The target, a PemK/MazF family toxin from a type II toxin-antitoxin system of Microbacterium: MTVPIRLGGLYWVPDSAVSLPPRTLKERTLHPKRPFLVISNDEVNTAEEWPIVLGFPLTTSHDFATSFCVKLERGVCPLPEECWVQVPLLQPLAKTKLVEYVGPLAANFVEEVKLKLVTYTDNLS

The starting minibinder, 64 residues long: SPEQALKQFFKFQLKIYKKQGKDPDFLEFIMNSFKKAFEEFKGNPELAKIFEKTFQEFEKLIKS

Folding the sequences together gives this model.
């Protein structure tokens, strides 16, 4: 069964597939899976020969939320808890690790995430 | 193109690294994420060359 991969899609991924800074590894909660937001464009996402997507992990831990994270309140997406999109942890992820499609993140939140990424990287110049 | 997306990704990573004050924890995160990604290219030598070249350019910028 092939999982469709689209910009703005939320996916469950194995927790071990996600890279985290060493400091946060010490406090890492033992979860079998973690949500991941795909932000790569659909040319990348649908290219069969290209093995990765780009995206951000989500966290339910308030202690790891920063001003550059995007908060998703309970009920905003198909996740059972409030969570934060960790924009500073933009990373590549193997397409094969996108094991279950959760659902689309609403377009306004996708645009907020994109804006935070641009603002955080000062990429407008 | 996927190649342009990869170059843009490394450009974002360089700016994030600088924004984090060149934090060695964050650099380790970046390098670990690249290492994981590179493993996915082993089945396609042409794409592996693109990834490796782009990554080497990033490493030079980090060290400069």
């Amino acid at each position: 069964m092939t999982v469709p991969i689209r910009l703005g899609g939320l996916y469950w991924v194995p927790d071990s597939a996600v890279s985290l800074p060493p400091r946060t590894l010490k406090e890492r909660t033992l979860h079998p899976k973690r949500p991941f937001l795909v932000i790569s464009n659909d040319e990348v996402n649908t290219a069969e020969e290209w093995p990765i997507v780009l995206g951000f992990p989500l966290t339910t831990s308030h202690d790891f939320a920063t001003s550059f994270c995007v908060k998703l309140e309970r009920g905003v997406c198909p996740l059972p808890e409030e969570c934060w999109v960790q924009v500073p942890l933009l990373q590549p992820l193997a397409k094969t690790k996108l094991v279950e499609y959760v659902g689309p993140l609403a377009a306004n939140f996708v645009e907020e995430v994109k804006l935070k990424l641009v603002t955080y990287t000062d990429n407008l110049s | 193109s996927p190649e342009q997306a990869l170059k843009q990704f490394f450009k974002f990573q360089l700016k994030i690294y600088k924004k984090q004050g060149k934090d060695p924890d964050f650099l380790e995160f970046i390098m670990n994420s690249f290492k994981k990604a590179f493993e996915e290219f082993k089945g396609n030598p042409e794409l592996a060359k693109i990834f490796e070249k782009t990554f080497q350019e990033f490493e030079k910028l980090i060290k400069s």

The site is largely nonpolar. The binder's first helix runs from target W50, past L54 and the L90–P92 stretch, to Y120 and T121. Its second helix follows the target loop from S19 to R23 and continues to P51 and I52, while its third reaches E49 and W50. All structures and outcomes here are computed, and no experiment supports any statement about binding. Each variant is made from the best design so far, the incumbent, and is compared with it.

## Variant 1: Q20E

Q20E strengthens predicted binding. Binder Q20, in the first helix, hydrogen-bonds to target Y120; the glutamate gives this up and only grazes target R23 and P88. Elsewhere, binder F26 gains target L89, and binder Q13 loses its hydrogen bond to the target L90 backbone. Attraction between the new negative charge and the arginine may help, though the contacts offer no clear explanation. This variant becomes the incumbent.

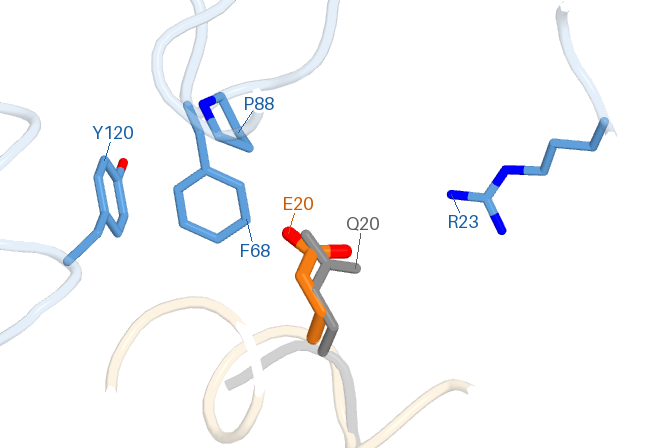
Q20E near target R23, P88 and Y120, with the old side chain in gray, the new one in orange and target residues in blue. Throughout, dashed lines are the polar contacts of just the one model drawn; the description keeps to bonds found in a majority of the models.

## Variant 2: F9L + E28A + F41G

With F9L + E28A + F41G, predicted binding is weaker. Binder L9 keeps the phenylalanine's partners, target L54, L90, Q91 and P92, and binder A28 still meets target P22. The conspicuous loss is at binder position 41, where a ring resting against target W50, P51 and I52 gives way to a glycine that scarcely reaches P51. Glycine also favors helices poorly, but the three mutations cannot be judged separately here.

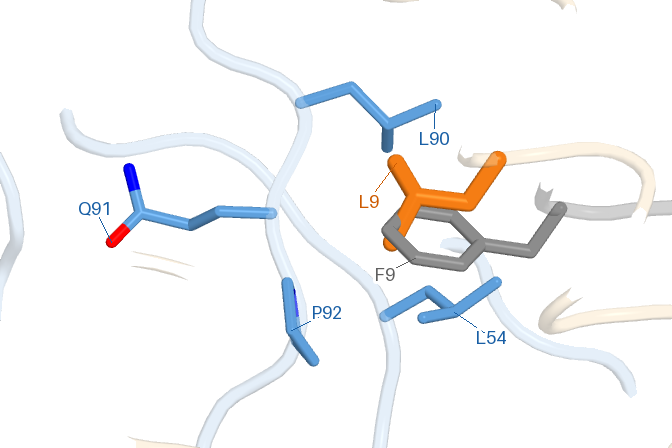
F9L beside target L54, L90, Q91 and P92.

## Variant 3: A5E + I16A

Predicted binding is stronger with A5E + I16A. Binder A5 only brushes target V44 and L54. The longer glutamate lies against both and against S40, and hydrogen-bonds to the side chain and backbone of target N41. Farther along the first helix, binder I16 contacts target P88, L90 and T121, whereas alanine settles against Y120; binder F26 also leaves target P88 and L89. The new polar anchor is a plausible source of the gain, although the smaller residue may help seat the helix. Both mutations are carried forward.

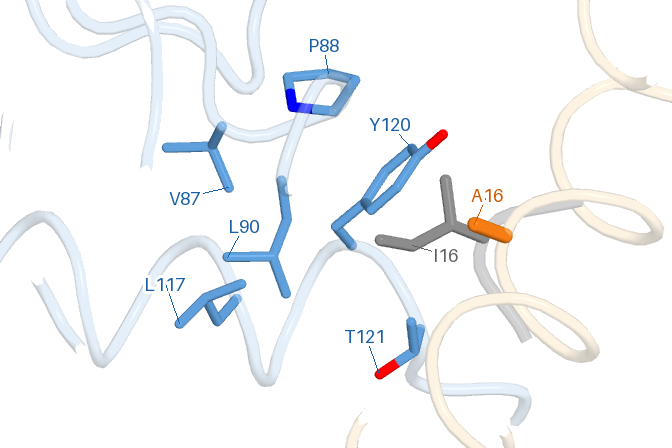
I16A among target P88, L90, Y120 and T121.

## Variant 4: F12L + N32D + E46R

F12L + N32D + E46R brings stronger predicted binding. Leucine at binder position 12 retains target L90 and T121 but lets go of L117 and Y120, and binder E20 now lies against Y120. In the second helix, D32 hydrogen-bonds to target S19, which N32 hardly reached, and the backbone of binder S33 bonds to it too. Binder R46 comes within glancing distance of target E49, where E46 had no lasting contact. Better hydrogen bonding and charge matching may both contribute. All three mutations enter the new incumbent.

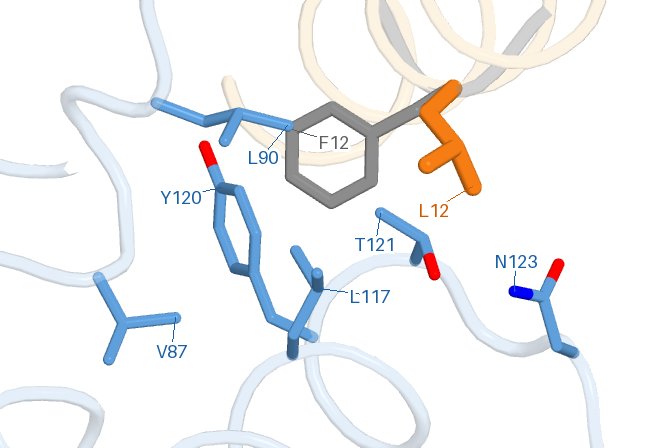
F12L with target L90, L117, Y120 and T121.

## Variant 5: F9L + K19R + L47F

The combination F9L + K19R + L47F weakens predicted binding. Binder L9 holds the same partners as F9. Binder R19 keeps the lysine's contacts with target F68 and Y120 and adds hydrogen bonds to the T119 and Y120 backbone. In the third helix, binder F47 touches target E49 as well as W50. These added contacts do not account for the decline, and the incumbent stays.

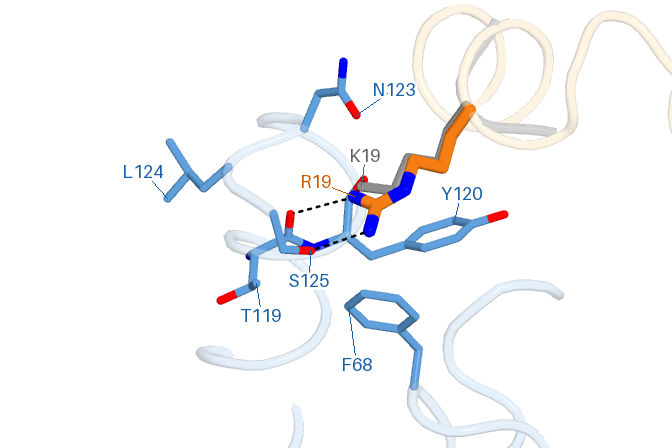
K19R near target F68, T119 and Y120.

## Variant 6: P2I + A16V + L47M

For P2I + A16V + L47M, predicted binding is much weaker. Binder I2 keeps target W50 but loses the proline's contact with V44. Binder V16 still meets target Y120, and binder M47 adds target E49 to W50. The binder's N-terminal end loosens: S1 loses its backbone hydrogen bond to target E43, and E5 loses target S40 and its bond to the N41 backbone. Proline suits a helix start and may position this segment, though the branched valine could also be costly.

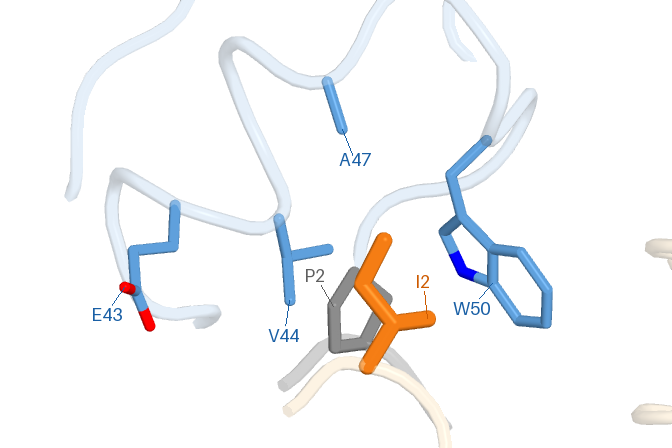
P2I near target E43, V44 and W50.

## Variant 7: F9L

F9L alone gives weaker predicted binding. Either side chain contacts target L54, L90, Q91 and P92, and binder E5 even gains packing against target N41, so no lost partner explains the result. The broad aromatic ring probably fills this patch more fully than leucine does. This mutation may therefore account for part of the decline in variants 2 and 5.

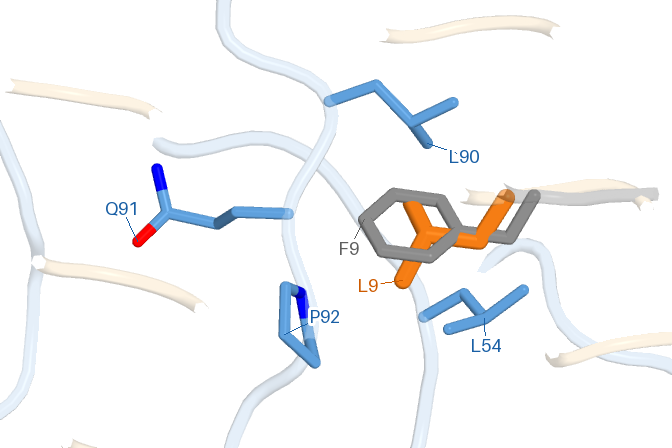
F9L against target L54, L90, Q91 and P92.

## Variant 8: K15R + E28P + S33T

Predicted binding is far weaker with K15R + E28P + S33T. Binder R15 trades packing on target T121 for a hydrogen bond to N123. Binder T33 loses the serine's backbone bond to target S19 and its contact with P92, and meets Q91, which binder F29 abandons. Binder P28 still touches target P22, but proline lacks the amide hydrogen used in helical bonding. Distortion of the second helix is one likely contributor.

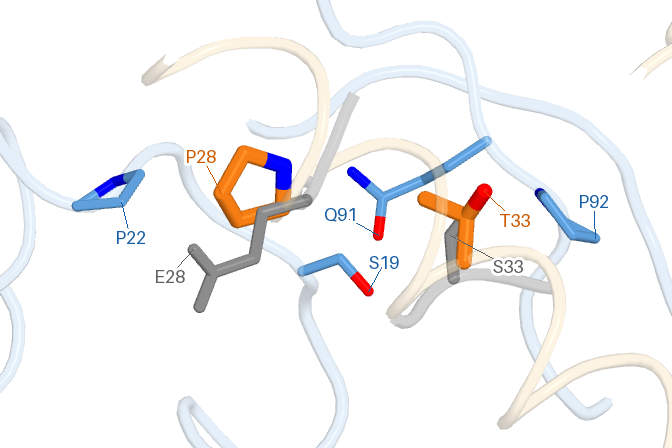
S33T and E28P with target S19, P22, Q91 and P92.

## Variant 9: L6P

L6P leaves predicted binding weaker. Proline, like leucine, contacts target W50, but its neighbors suffer: binder P2 loses target V44, and binder E5 loses target S40 and the bond to the N41 backbone. A proline this far into the first helix probably disturbs the turn that presents those residues.

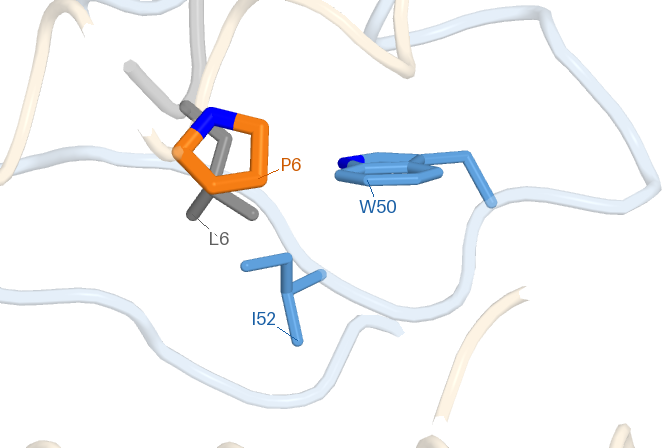
L6P beside target W50 and I52.

## Variant 10: F9I + K19F + L47K

F9I + K19F + L47K sharply weakens predicted binding. Binder I9 reaches only target L54, leaving L90, Q91 and P92. Binder F19 keeps target F68 and Y120 and adds N123, while binder K47 exchanges packing on target W50 for a hydrogen bond to the E49 backbone. Binder S1, P2 and E5 also shed contacts. Losing nonpolar cover over both target L90 and W50 plausibly outweighs the additions.

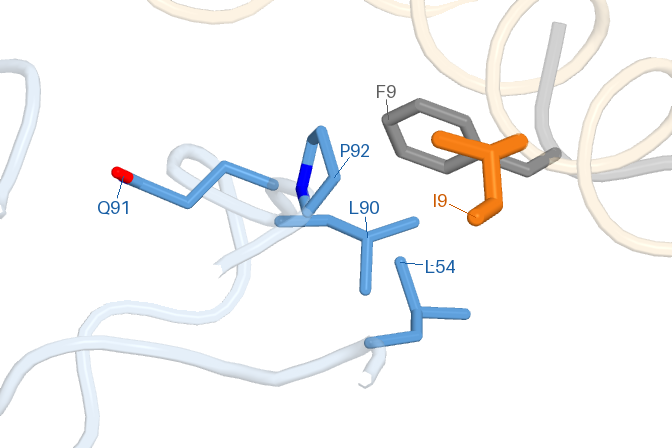
F9I with target L54, L90, Q91 and P92.

## Variant 11: K15Q + A16F + L47M

The result of K15Q + A16F + L47M is weaker predicted binding. Binder Q15 preserves the contact with target T121, and binder M47 again adds target E49 to W50. Binder F16 spreads beyond target Y120 to P88, L90, L117 and T121. Meanwhile binder L12 loses target T121, and binder Q13 loses its bond to the target L90 backbone, suggesting that the ring wins its contacts by displacing its neighbors.

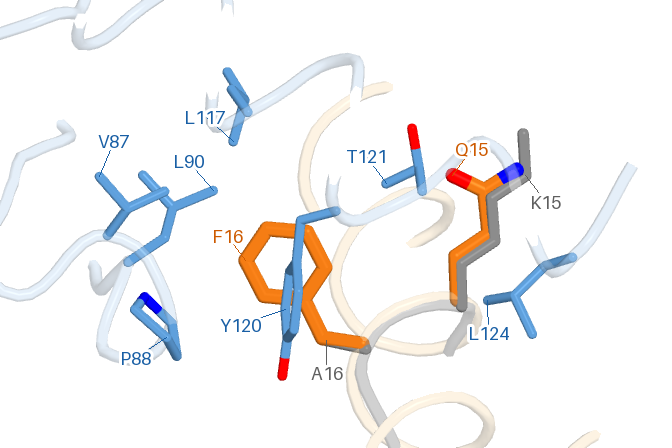
A16F and K15Q among target P88, L90, L117, Y120 and T121.

## Variant 12: P2I + D25Y + F41Y

With P2I + D25Y + F41Y, predicted binding is much weaker. Binder I2 moves from target V44 toward E49 while keeping W50, and binder S1 and E5 lose the same contacts as in variant 6. Binder Y25 rests on target P22, as the aspartate does. Binder Y41 retains target P51 but loses W50 and I52, perhaps because its hydroxyl fits poorly in this nonpolar recess.

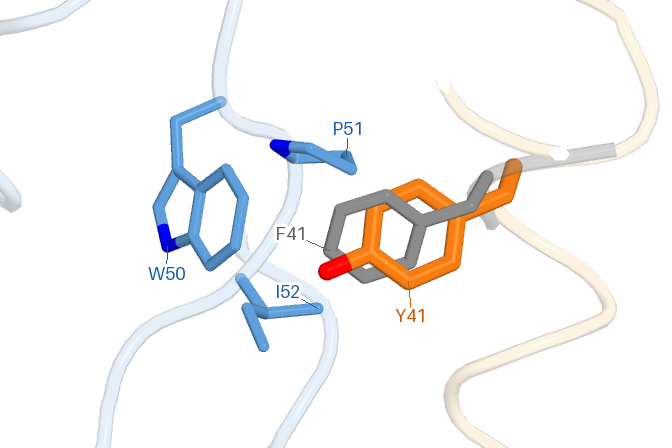
F41Y next to target W50, P51 and I52.

## Variant 13: K36I + A37M + F41M

K36I + A37M + F41M yields weaker predicted binding. Binder K36 donates hydrogen bonds to the backbone of target S16 and V18, despite the like charge of target R28 nearby. Isoleucine cannot replace these and only skims target A17 and S19, and binder D32 loses its bond to that serine. Binder M37 adds target I52 to P92, while binder M41 keeps target W50 and I52 but drops P51. The added packing apparently fails to make up for these losses.

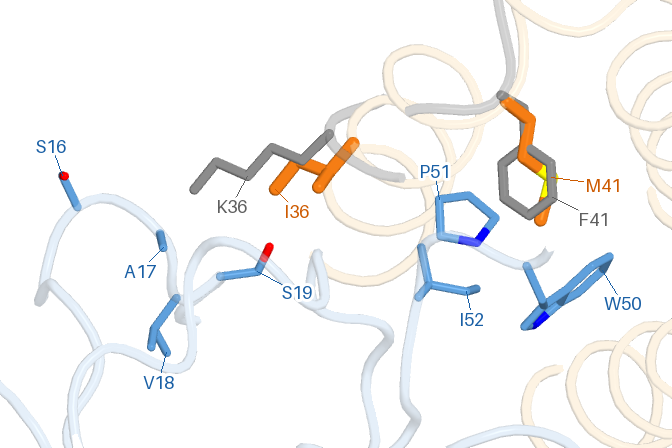
F41M and K36I with target S16, V18, W50, P51 and I52.

## Variant 14: F9L + L47F

Predicted binding is weaker for F9L + L47F. Binder L9 retains the usual partners, and binder F47 adds target E49 to W50. Elsewhere, binder F26 gains target P88 and binder P2 loses target V44. Since F9L alone has a similar outcome, the larger ring in the third helix shows no clear benefit or harm.

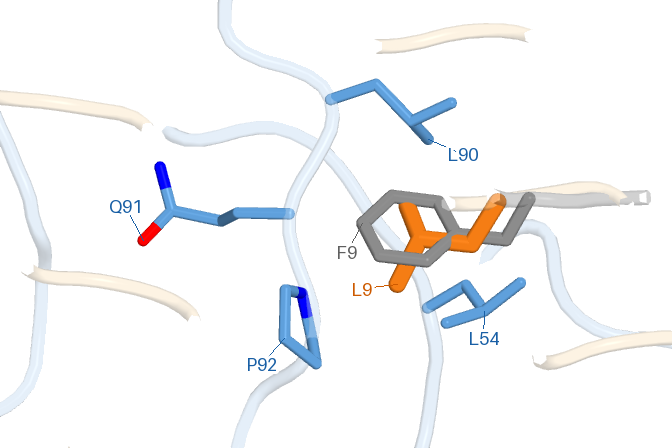
F9L near target L54, L90, Q91 and P92.

## Variant 15: F9L + Q13S

F9L + Q13S leaves predicted binding essentially unchanged. Binder L9 keeps target L54, L90 and P92 but loses Q91. The short S13 makes no lasting target contact, giving up the glutamine's bond to the L90 backbone. Binder F34 gains target P92, and binder E40 loses target I52. Serine seems to offset the cost of F9L, although the contacts do not show how. The incumbent is retained.

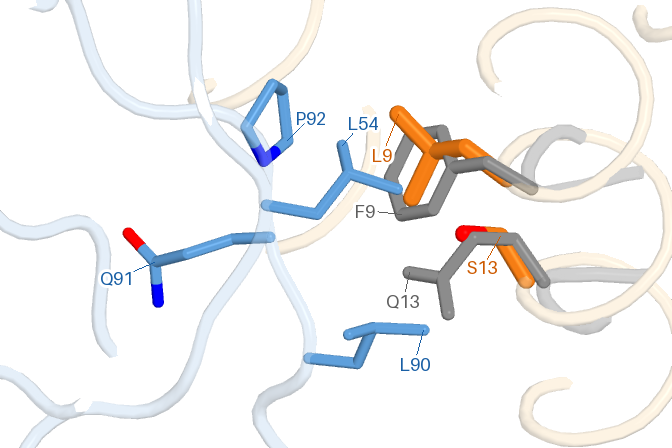
F9L and Q13S by target L54, L90, Q91 and P92.

## Variant 16: L12A + Q13E + E40Y

Under L12A + Q13E + E40Y, predicted binding becomes far weaker. Binder A12 keeps target T121 but no longer reaches L90. Binder E13, whose carboxylate cannot donate a hydrogen bond, only grazes target L90 and Q91. Binder Y40 keeps target P51 and A94 but loses I52, and binder S1 releases target E43. Uncovering L90 while placing a charge beside it may be especially unfavorable.

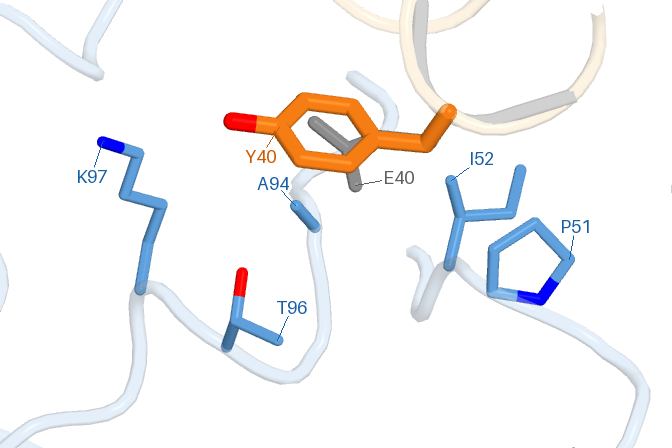
E40Y near target P51, I52 and A94.

## Variant 17: A16W

A16W weakens predicted binding. Where alanine meets only target Y120, tryptophan also reaches V87, P88 and T121. However, binder K19 loses target F68, and binder E20 loses its packing on Y120. As with phenylalanine, bulk here appears to crowd out neighboring interactions, and this time the mutation is tested alone.

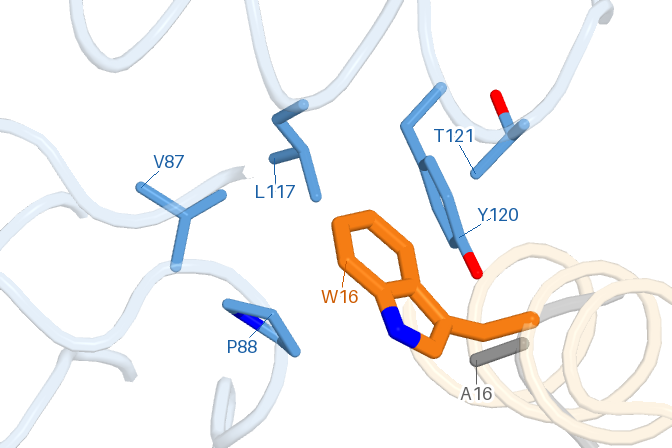
A16W among target V87, P88, Y120 and T121.

## Variant 18: Q56K

With Q56K, predicted binding stays about the same. Neither side chain at this third-helix position makes a lasting contact with the target, so the added charge presumably has little to act on. The mutation is not kept.

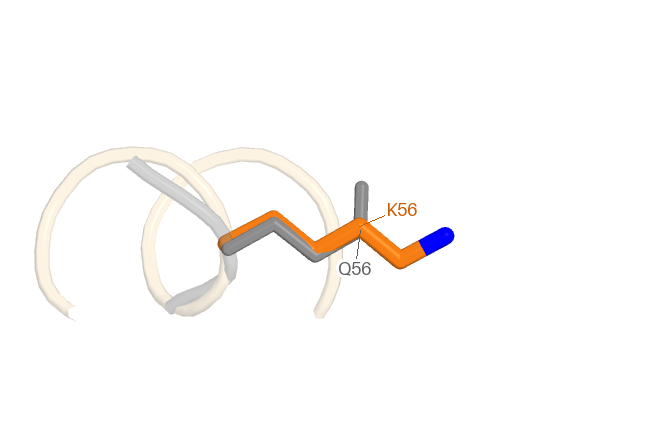
Q56K, with no target residue close enough to be drawn.

## The final design

The best design is variant 4, which carries A5E + F12L + I16A + Q20E + N32D + E46R. Its predicted binding is far stronger than that of the starting design, and its interface is modelled with confidence, including a hydrogen bond from binder E20 to target Y120.

Final sequence: SPEQELKQFFKLQLKAYKKEGKDPDFLEFIMDSFKKAFEEFKGNPRLAKIFEKTFQEFEKLIKS

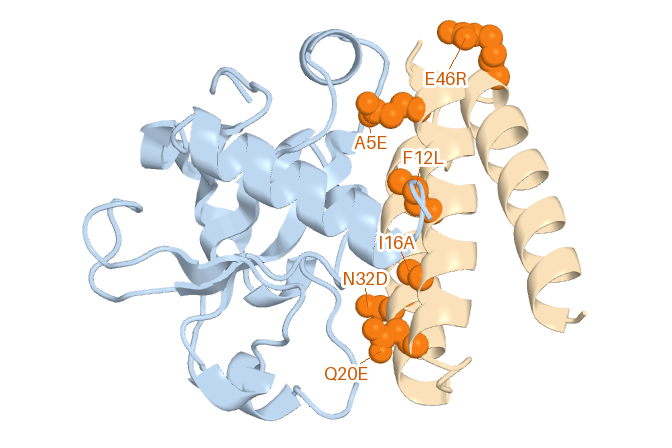
The final complex, with the target in pale blue, the binder in pale orange and the side chains that differ from the start as orange spheres.

The predictions favor a nonpolar core of well-fitted side chains. Binder F9 covers target L54 and L90–P92, F29 lies across target S19–P21, L89 and Q91, and F41 sits against target W50, P51 and I52. Binder P2, L6 and L47 surround that tryptophan. Toward target Y120 and T121, the favored design uses leucine at binder position 12 and a small alanine at 16.

Around this core, the predictions favor polar groups with specific partners: binder E5 with target N41, E20 with target Y120, D32 and S33 with target S19, and K36 with the target S16 and V18 backbone. Only Q20E is shown to help on its own; the other retained mutations arrive in groups.

The predictions discourage bulk at binder position 16, prolines inside the helices, and smaller side chains at position 9, unless offset as with Q13S. Every variant replacing binder P2 or F41 also fares worse, though always alongside other mutations. Extra contacts are best avoided when they come at the expense of the neighboring residues' fit.